The starting design is a 70-residue minibinder that rests its first and third helices against a CBS domain protein from Actinomycetes. All structures and outcomes here are computer predictions, and none has been tested at the bench.

Target sequence: METAAAAGVTAARREAVGAPTGKGSTVKVKEIMTSPVITVSEDTPVTDVAAKLRRNRISAVPVVDDSGAVVGLISEHDLLARKGGAAREVMTREVITASQETDVDEVRHLLVERRIRRVPVVDGGRLVGIVSRGDVVALLIVEWACQVCGQTERGPDAPPARCPTCNAPRENFVLQEPPPGT

Starting binder: QFHINENFKDPEDFQDDALELLSKSKTKEEAYEIYKKFKKYKPDFISKSSMLFLMLAHKFYLKYLEKLNQ

Computed backbone of the complex, before any changes:
């Protein structure tokens, strides 16, 4: 863990040039988290929670109290598995959180090794963001290949809008497998 | 061998099943075989984000296994 935490999700010093903040290539949770956060209150009817998940195309939502503190988390699974009329009756109460100054490597450990799906981010006891597996994936350096001409592009984000070699549109790029582990 | 649950309820169930099997891998070859099987399984609801997460998880466990062999 210590070696992985020290190296962070960002790679060597070259990639740290113009990279997210932090000396030594360390990326902080506040740099990748989703903010502002869609939330519900403890009294929110379950039907309104379900509607909010679908309307916003999210699979979980933090439950906050009047002070903005995280008191629970509701996933689509919670709504199917539990009976209740209000958020407080179906929410998961023990929620692992991070601070906005937490290293992304620590949150990646929670999402991968501990198999947690979402990590709310708090500052001064109040919710300020949320990190999903999709947010940490955005830091992954991957290769895209143009199906028309074979040009490869690297980056943590989407492929370019147009192939720089043959001008094919973005939908012609496919994600390349990583090399086999040896 | 190992079995992939083909009745996933959502993309995160797919992700969790992949993590479970990858975490049990003892060699890079085992991890790669698990990765390949999950990569080939493509129910219509599996998102691009889930496939990228599979790549991230595989990359993590390859590095983990590499360190165990040092």
């Amino acid at each position: 863990m210590e070696t992985a935490a020290a190296a962070g999700v960002t790679a060597a010093r070259r990639e740290a040039v113009g990279a997210p903040t932090g000396k030594g290539s360390t990326v902080k949770v506040k740099e990748i988290m989703t903010s502002p956060v869609i939330t519900v209150s403890e009294d929110t009817p379950v039907t309104d929670v379900a509607a909010k998940l679908r309307r916003n195309r999210i699979s979980a939502v933090p439950v906050v109290d009047d002070s903005g503190a995280v008191v629970g988390l509701i996933s689509e699974h919670d709504l199917l598995a539990r009976k209740g009329g209000a958020a407080r009756e179906v929410m998961t109460r023990e929620v692992i959180t991070a601070s906005q100054e937490t290293d992304v490597d620590e949150v990646r450990h929670l999402l991968v090794e501990r198999r947690i799906r979402r990590v709310p981010v708090v500052d001064g006891g109040r919710l300020v963001g949320i990190v999903s597996r999709g947010d940490v994936v955005a830091l992954l350096i991957v290769e895209w290949a143009c199906q028309v001409c074979g040009q490869t592009e690297r980056g943590p984000d989407a492929p370019p809008a147009r192939c720089p070699t043959c001008n094919a549109p973005r939908e012609n790029f496919v994600l390349q497998e990583p090399p086999p582990g040896t | 061998q190992f079995h992939i649950n083909e009745n996933f309820k959502d993309p995160e169930d797919f992700q969790d099943d992949a993590l479970e099997l990858l975490s049990k891998s003892k060699t890079k070859e085992e991890a790669y075989e698990i990765y390949k099987k999950f990569k080939k399984y493509k129910p219509d609801f599996i998102s691009k984000s889930s496939m990228l997460f599979l790549m991230l998880a595989h990359k993590f466990y390859l590095k983990y296994l590499e360190k165990l062999n040092q």

The binder's first helix presents Glu12, Asp13, Asp16 and Glu20 to a cluster of target arginines: Arg115, Arg117, Arg118 and Arg133. Its third helix lays Leu52, Phe53, Leu56, Phe60 and Tyr61 across a hydrophobic patch that includes the target's Val112, Val137 and Leu140. Each mutant is built on the reference, the best design so far, and every mutation is in the binder.

The first mutant is Lys59Ser, in the third helix, where the lysine only grazes the target's Leu140. The modelled interface improves greatly. Ser59 makes no lasting contact, although the binder's Ala57 now packs against the target's Val112 and its Glu20 stops packing against Arg115. These small changes hardly explain the gain, but shedding a positive charge may help against such an arginine-rich surface. This mutant becomes the reference.

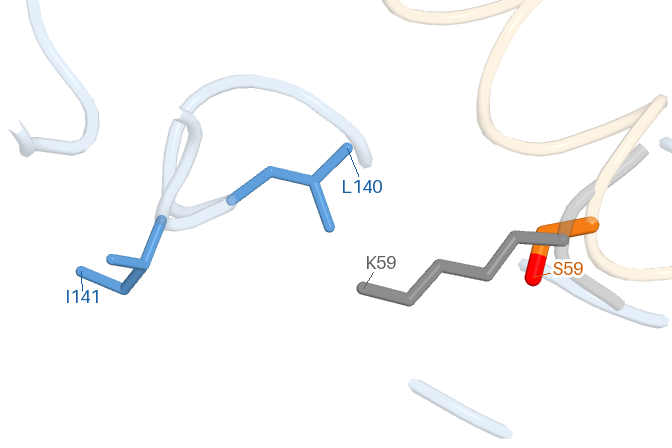
Lys59Ser beside the target's Leu140 and Ile141, with the old side chain in gray, the new one in orange and target residues in blue. Throughout, dashed lines are the polar contacts of just the one model drawn; only those that persist from model to model count as bonds in the text.

Phe60Tyr adds a hydroxyl to a ring that lies against the target's His109, Val112 and Glu113. The result is a much poorer predicted binder. Tyrosine touches the same three residues, so the contacts offer no clear cause. Perhaps the hydroxyl gives up water without finding a partner in this pose.

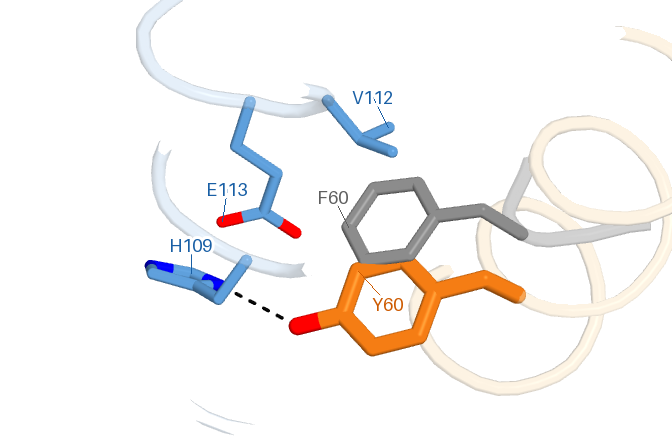
Phe60Tyr with the target's His109, Val112 and Glu113.

Next come Asp16Tyr, Leu19Ala and Phe60Met together. Asp16 forms salt bridges with the target's Arg117 and Arg133, Leu19 packs against Val112 and Arg115, and Phe60 covers His109, Val112 and Glu113. This mutant is far inferior by the score, and its position on the target becomes uncertain. Losing a charge and two hydrophobic supports at once is a plausible cause, though their shares cannot be separated.

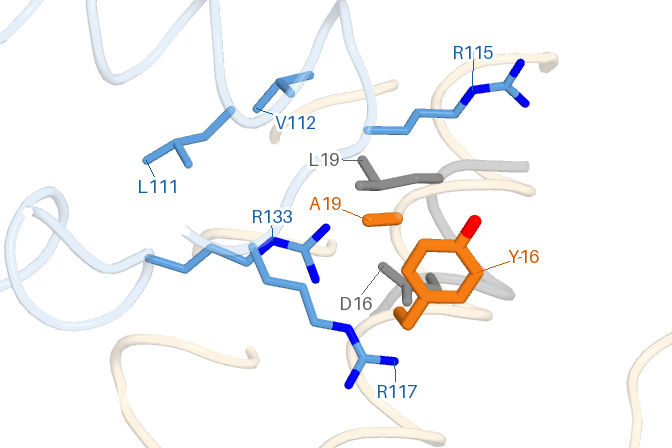
Asp16Tyr and Leu19Ala, overlaid on the reference pose near the target's Val112, Arg115, Arg117 and Arg133.

Asp13Tyr replaces a first-helix carboxylate that pairs with the target's Arg117. The modelled interface deteriorates sharply, leaving no reliable placement for the binder. Tyrosine is bulky and uncharged, so the lost salt bridge, poor fit or both could be responsible.

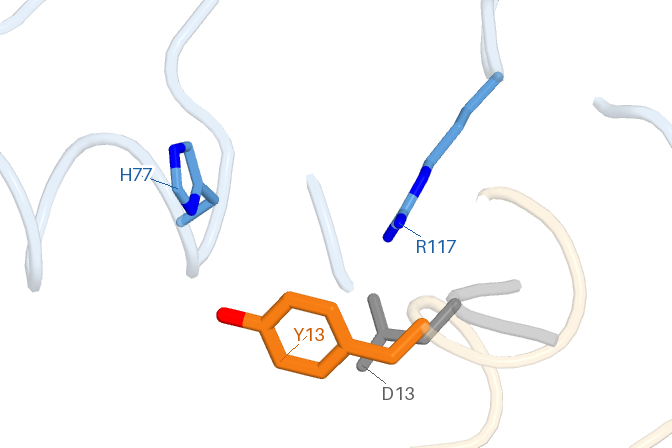
Asp13Tyr, overlaid on the reference pose near the target's His77 and Arg117.

Phe53His alters a third-helix ring nestled among the target's Leu111, Val112, Arg133 and Val137. It gives a far poorer predicted binder, with no dependable pose. Histidine is smaller and more polar, and probably suits this largely greasy pocket badly.

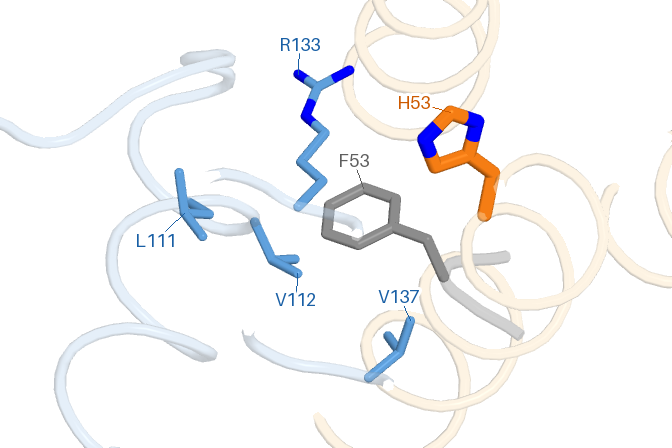
Phe53His, overlaid on the reference pose among the target's Leu111, Val112, Arg133 and Val137.

Another mutant combines Asp16Lys, Glu20Trp and Lys48Met. Asp16 bridges the target's Arg117 and Arg133, Glu20 brushes Arg115, and Lys48 leans on Trp144. By the score it is far inferior, and no convincing complex emerges. A lysine facing two arginines is the obvious suspect, but the other mutations may contribute.

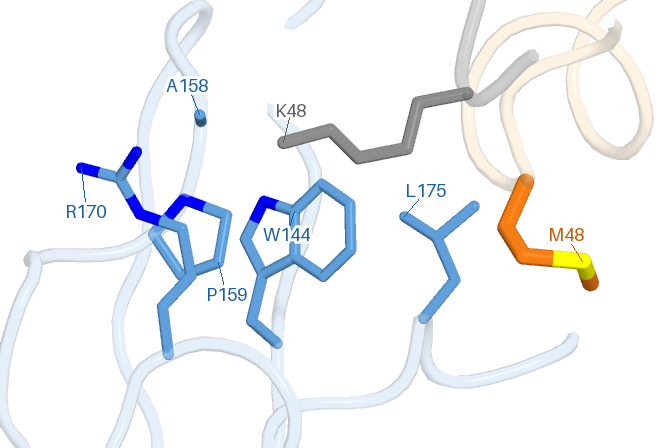
Lys48Met, overlaid on the reference pose near the target's Trp144, Pro159 and Leu175.

Gln15Tyr, Leu56Met and Phe60Leu touch both binding helices. Gln15 hydrogen-bonds to the target's Arg133, Leu56 packs against Arg108 and Val112, and Phe60 lies on His109, Val112 and Glu113. The modelled interface deteriorates badly, and the docking is too uncertain to read. All three replacements could pack against a surface, which suggests that hydrophobic character alone is not enough here.

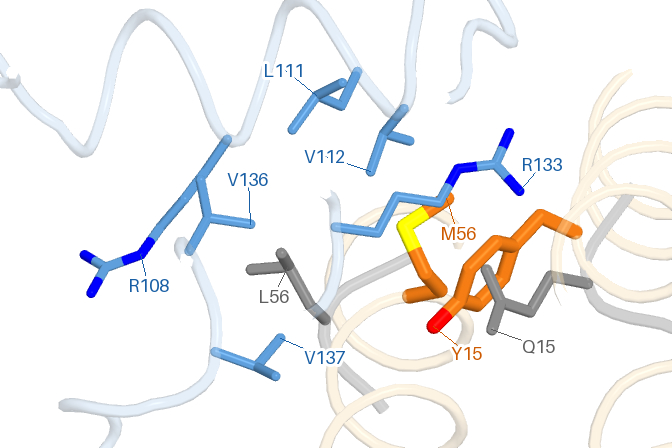
Leu56Met and Gln15Tyr, overlaid on the reference pose near the target's Arg108, Val112, Arg133 and Val137.

Gln15Glu, Leu19Trp and Ser23Glu all fall in the first helix. Gln15 and Ser23 hydrogen-bond to the target's Arg133 and Arg115 respectively, while Leu19 sits against Val112 and Arg115. This is a much poorer predicted binder, again without a trustworthy pose. Extra acids might seem to suit the arginines, but the tryptophan may be too large, and none of the three is tested alone.

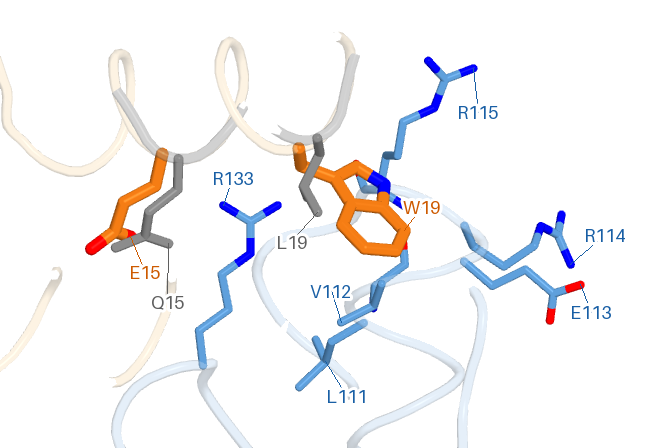
Leu19Trp and Gln15Glu, overlaid on the reference pose near the target's Val112, Arg115 and Arg133.

Leu52Asp puts a charge in the third helix, where leucine packs against the target's Val137, Val142 and Leu175. The score is essentially unchanged. The binder shifts, and Asp52 touches Val137 and Ile141 while forming a salt bridge with Arg154. The binder's Ser59 also gains a hydrogen bond to the target's Asp157. New polar contacts seem to offset lost packing, and the reference stays as it is.

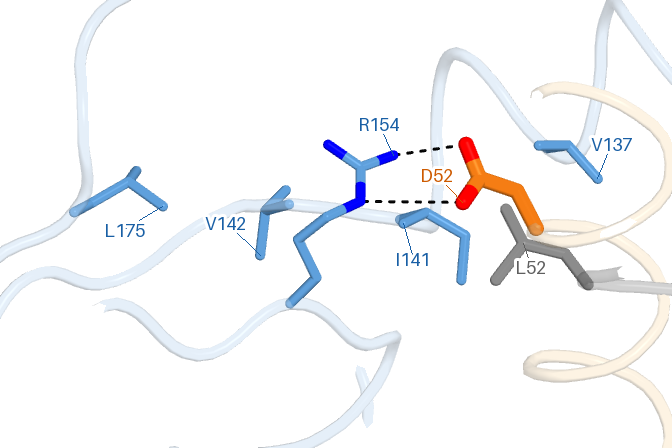
Leu52Asp with the target's Val137, Ile141, Val142, Arg154 and Leu175.

Leu52Asp now appears with Leu56Ile and Tyr64Lys. In the reference, Leu52 touches the target's Val137, Val142 and Leu175, Leu56 touches Arg108 and Val112, and Tyr64 has no regular partner. The modelled interface improves. In a shifted pose, Asp52 again pairs with Arg154, Lys64 forms a salt bridge with Glu113, and Ile56 settles among Arg108, Val136, Val137, Leu140, Ile141 and Pro156. Since Leu52Asp alone is neutral, the gain probably needs one or both of its companions. All three carry forward into the new reference.

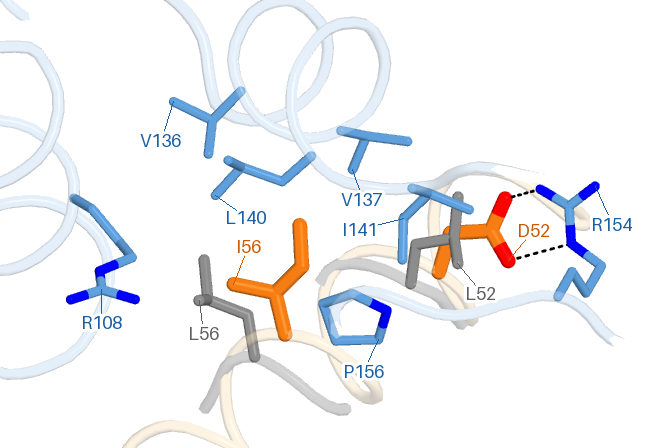
Leu56Ile and Leu52Asp with the target's Arg108, Val136, Val137, Leu140, Ile141, Arg154 and Pro156.

Phe60Tyr returns on this background, where phenylalanine still covers the target's His109, Val112 and Glu113. It is about as good a predicted binder as the reference. This time tyrosine hydrogen-bonds to His109 and Glu113, which may repay the cost of taking its hydroxyl out of water. The same mutation can evidently fare differently once the pose moves. Phe60 stays.

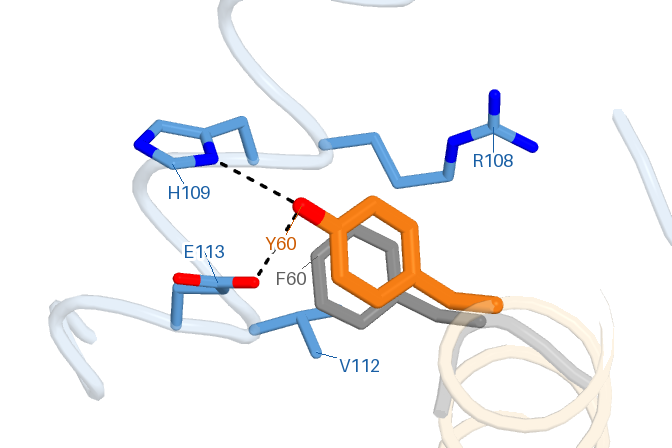
Phe60Tyr with the target's Arg108, His109, Val112 and Glu113.

Asp16Thr removes the carboxylate between the target's Arg117 and Arg133. The mutant is inferior by the score. Threonine merely skims Arg115, and neighbouring contacts go too: the binder's Asp10 loses its salt bridge to Arg117, Glu12 its backbone hydrogen bond to the same arginine, and Leu19 its packing on Val112. Asp16 therefore appears to hold this stretch of the binder in place.

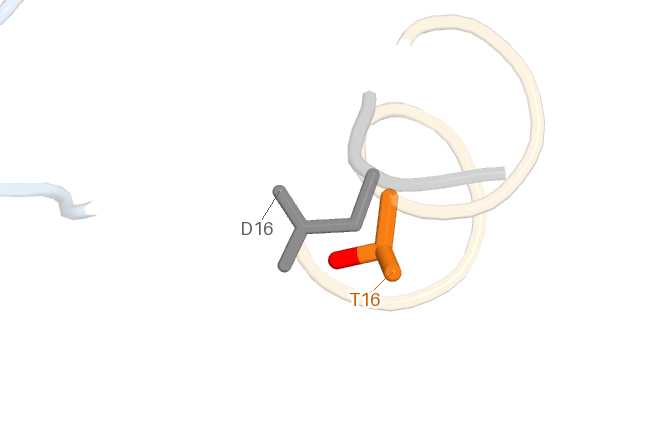
Asp16Thr, with the reference binder overlaid on the mutant's pose and no target residue near enough to draw.

Met55Leu changes a third-helix side chain resting on the target's Ile141, Gly155 and Pro156. The modelled interface holds steady. Leucine keeps Ile141 and trades the other two for Arg154, so either hydrophobic residue seems adequate. The methionine is retained.

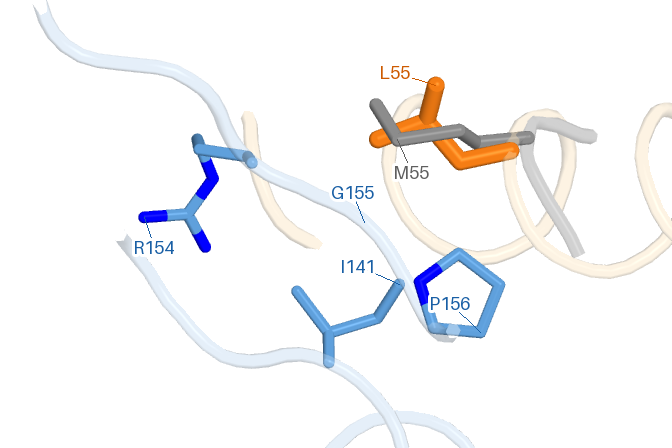
Met55Leu with the target's Ile141, Arg154, Gly155 and Pro156.

Lys48Gln neutralizes a lysine that packs against the target's Arg154, close to its like charge. The score barely moves. Glutamine hardly reaches the arginine, so any relief from repulsion may be cancelled by lost packing, or both may simply be minor. The reference keeps Lys48.

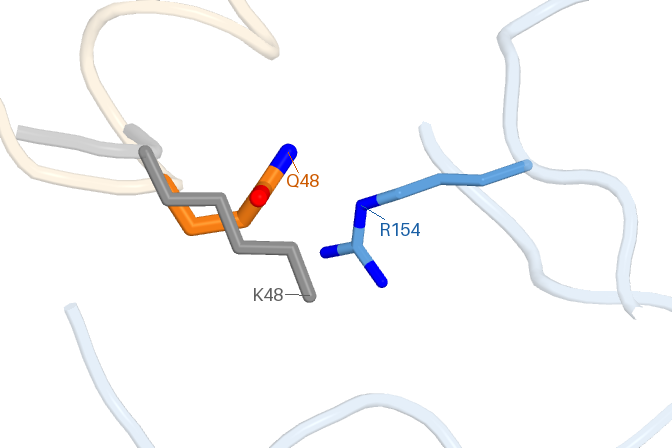
Lys48Gln beside the target's Arg154.

Glu12Asp, Asp52Ala and Ile56Leu arrive together. Glu12 pairs with the target's Arg118 and hydrogen-bonds to Arg117 through the backbone, Asp52 pairs with Arg154, and Ile56 fills the site around Val136, Val137 and Ile141. The outcome is a far poorer predicted binder, in a shifted pose. Asp12 bridges Arg118 and Arg133 but loses the backbone bond, Ala52 touches only Val137, and Leu56 reaches just Arg108, Val112 and Leu140. The third helix seems to lose its grip around Ile141 and Arg154, though no single mutation can be blamed.

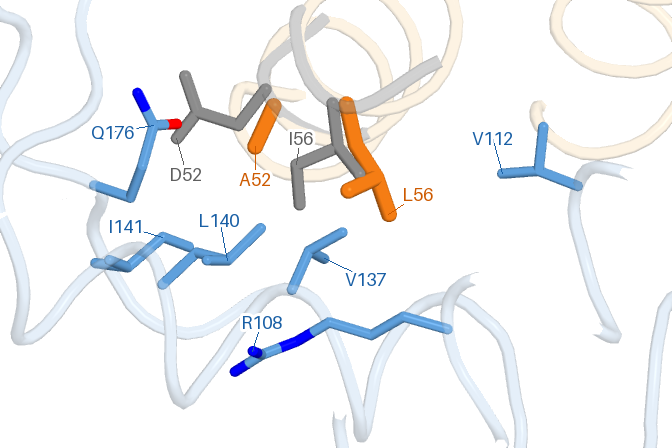
Ile56Leu and Asp52Ala near the target's Arg108, Val112, Val137, Leu140 and Ile141, with the reference binder overlaid on the mutant's pose.

Tyr61Arg swaps out a third-helix ring that packs against the target's Val112. The modelled interface deteriorates. Arginine finds no stable partner, while the binder's Phe53 loses contact with Leu111 and its Ile56 with Arg108 and Val136. The ring probably helps seat the helix on the hydrophobic patch.

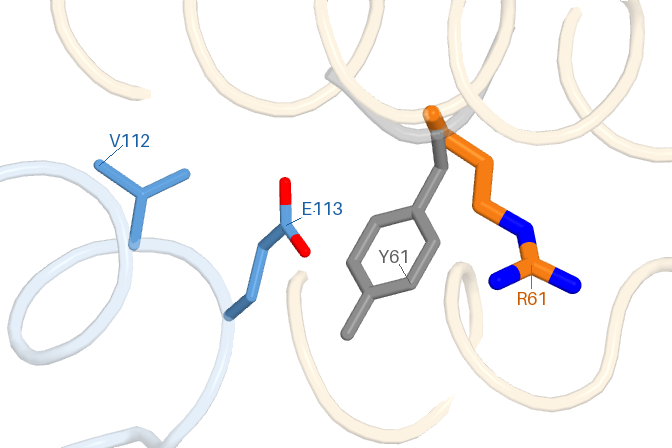
Tyr61Arg beside the target's Val112 and Glu113.

Asp16Pro, Asp52Ala and Phe53Val replace the partner of the target's Arg117 and Arg133, the partner of Arg154, and the ring between Leu111 and Val137. This mutant is far inferior by the score and has no credible docking. Lost salt bridges, an underfilled pocket and a proline within a helix could each play a part.

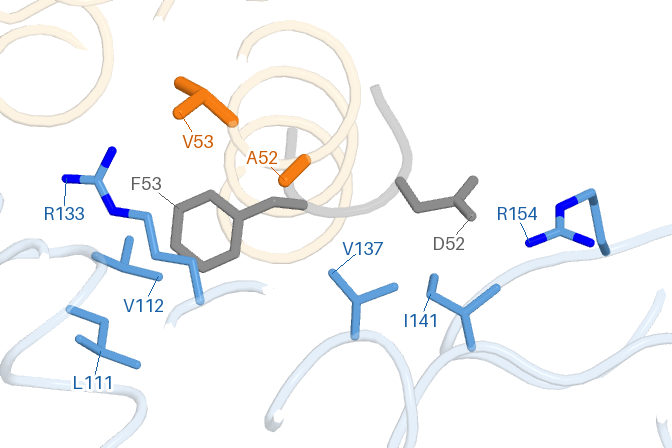
Asp52Ala and Phe53Val, overlaid on the reference pose near the target's Leu111, Val112, Arg133, Val137, Ile141 and Arg154.

Ile56Trp enlarges the side chain surrounded by the target's Arg108, Val136, Val137, Leu140, Ile141 and Pro156. It makes a much poorer predicted binder. Tryptophan touches only Arg108, Val112 and Leu140, and the binder's Phe53 and Ala57 lose their contacts with Leu111 and Val112 respectively. The large ring probably cannot enter the space that isoleucine fills.

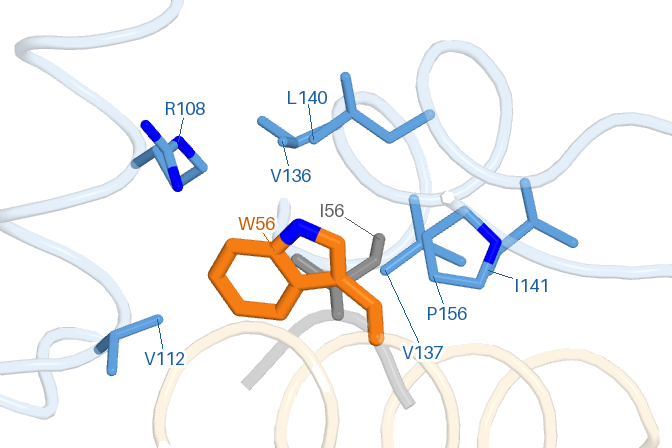
Ile56Trp with the target's Arg108, Val112, Val136, Val137, Leu140, Ile141 and Pro156.

The best design overall carries Leu52Asp, Leu56Ile, Lys59Ser and Tyr64Lys. It is a far better predicted binder than the start, and its interface is modelled with confidence.

Final binder: QFHINENFKDPEDFQDDALELLSKSKTKEEAYEIYKKFKKYKPDFISKSSMDFLMIAHSFYLKKLEKLNQ

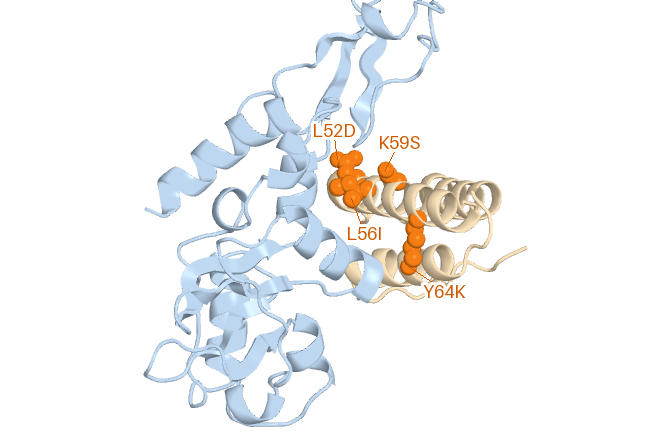
The whole final complex, with the target in pale blue, the binder in pale orange and the side chains that differ from the start as orange spheres.

Against this target, the predictions favor an acidic first helix and a closely fitted hydrophobic third helix. Aspartates at binder positions 13 and 16 serve the target's Arg117, with Asp16 also reaching Arg133 and Glu12 pairing with Arg118. The patch around the target's Val112 and Val137 is best met by phenylalanine at binder position 53, a compact branched residue such as isoleucine at 56, and aromatic rings at 60 and 61. Around that core, the predictions favor serine over lysine at 59 and, as a set with Ile56, Asp52 facing the target's Arg154 and Lys64 facing its Glu113. Positions 48 and 55 tolerate the modest swaps tried. The changes to avoid are removing the acids at 13 or 16, putting histidine at 53 or arginine at 61, and crowding position 56 with tryptophan. Tyrosine at 60 is tolerated only in the pose where it finds hydrogen-bond partners.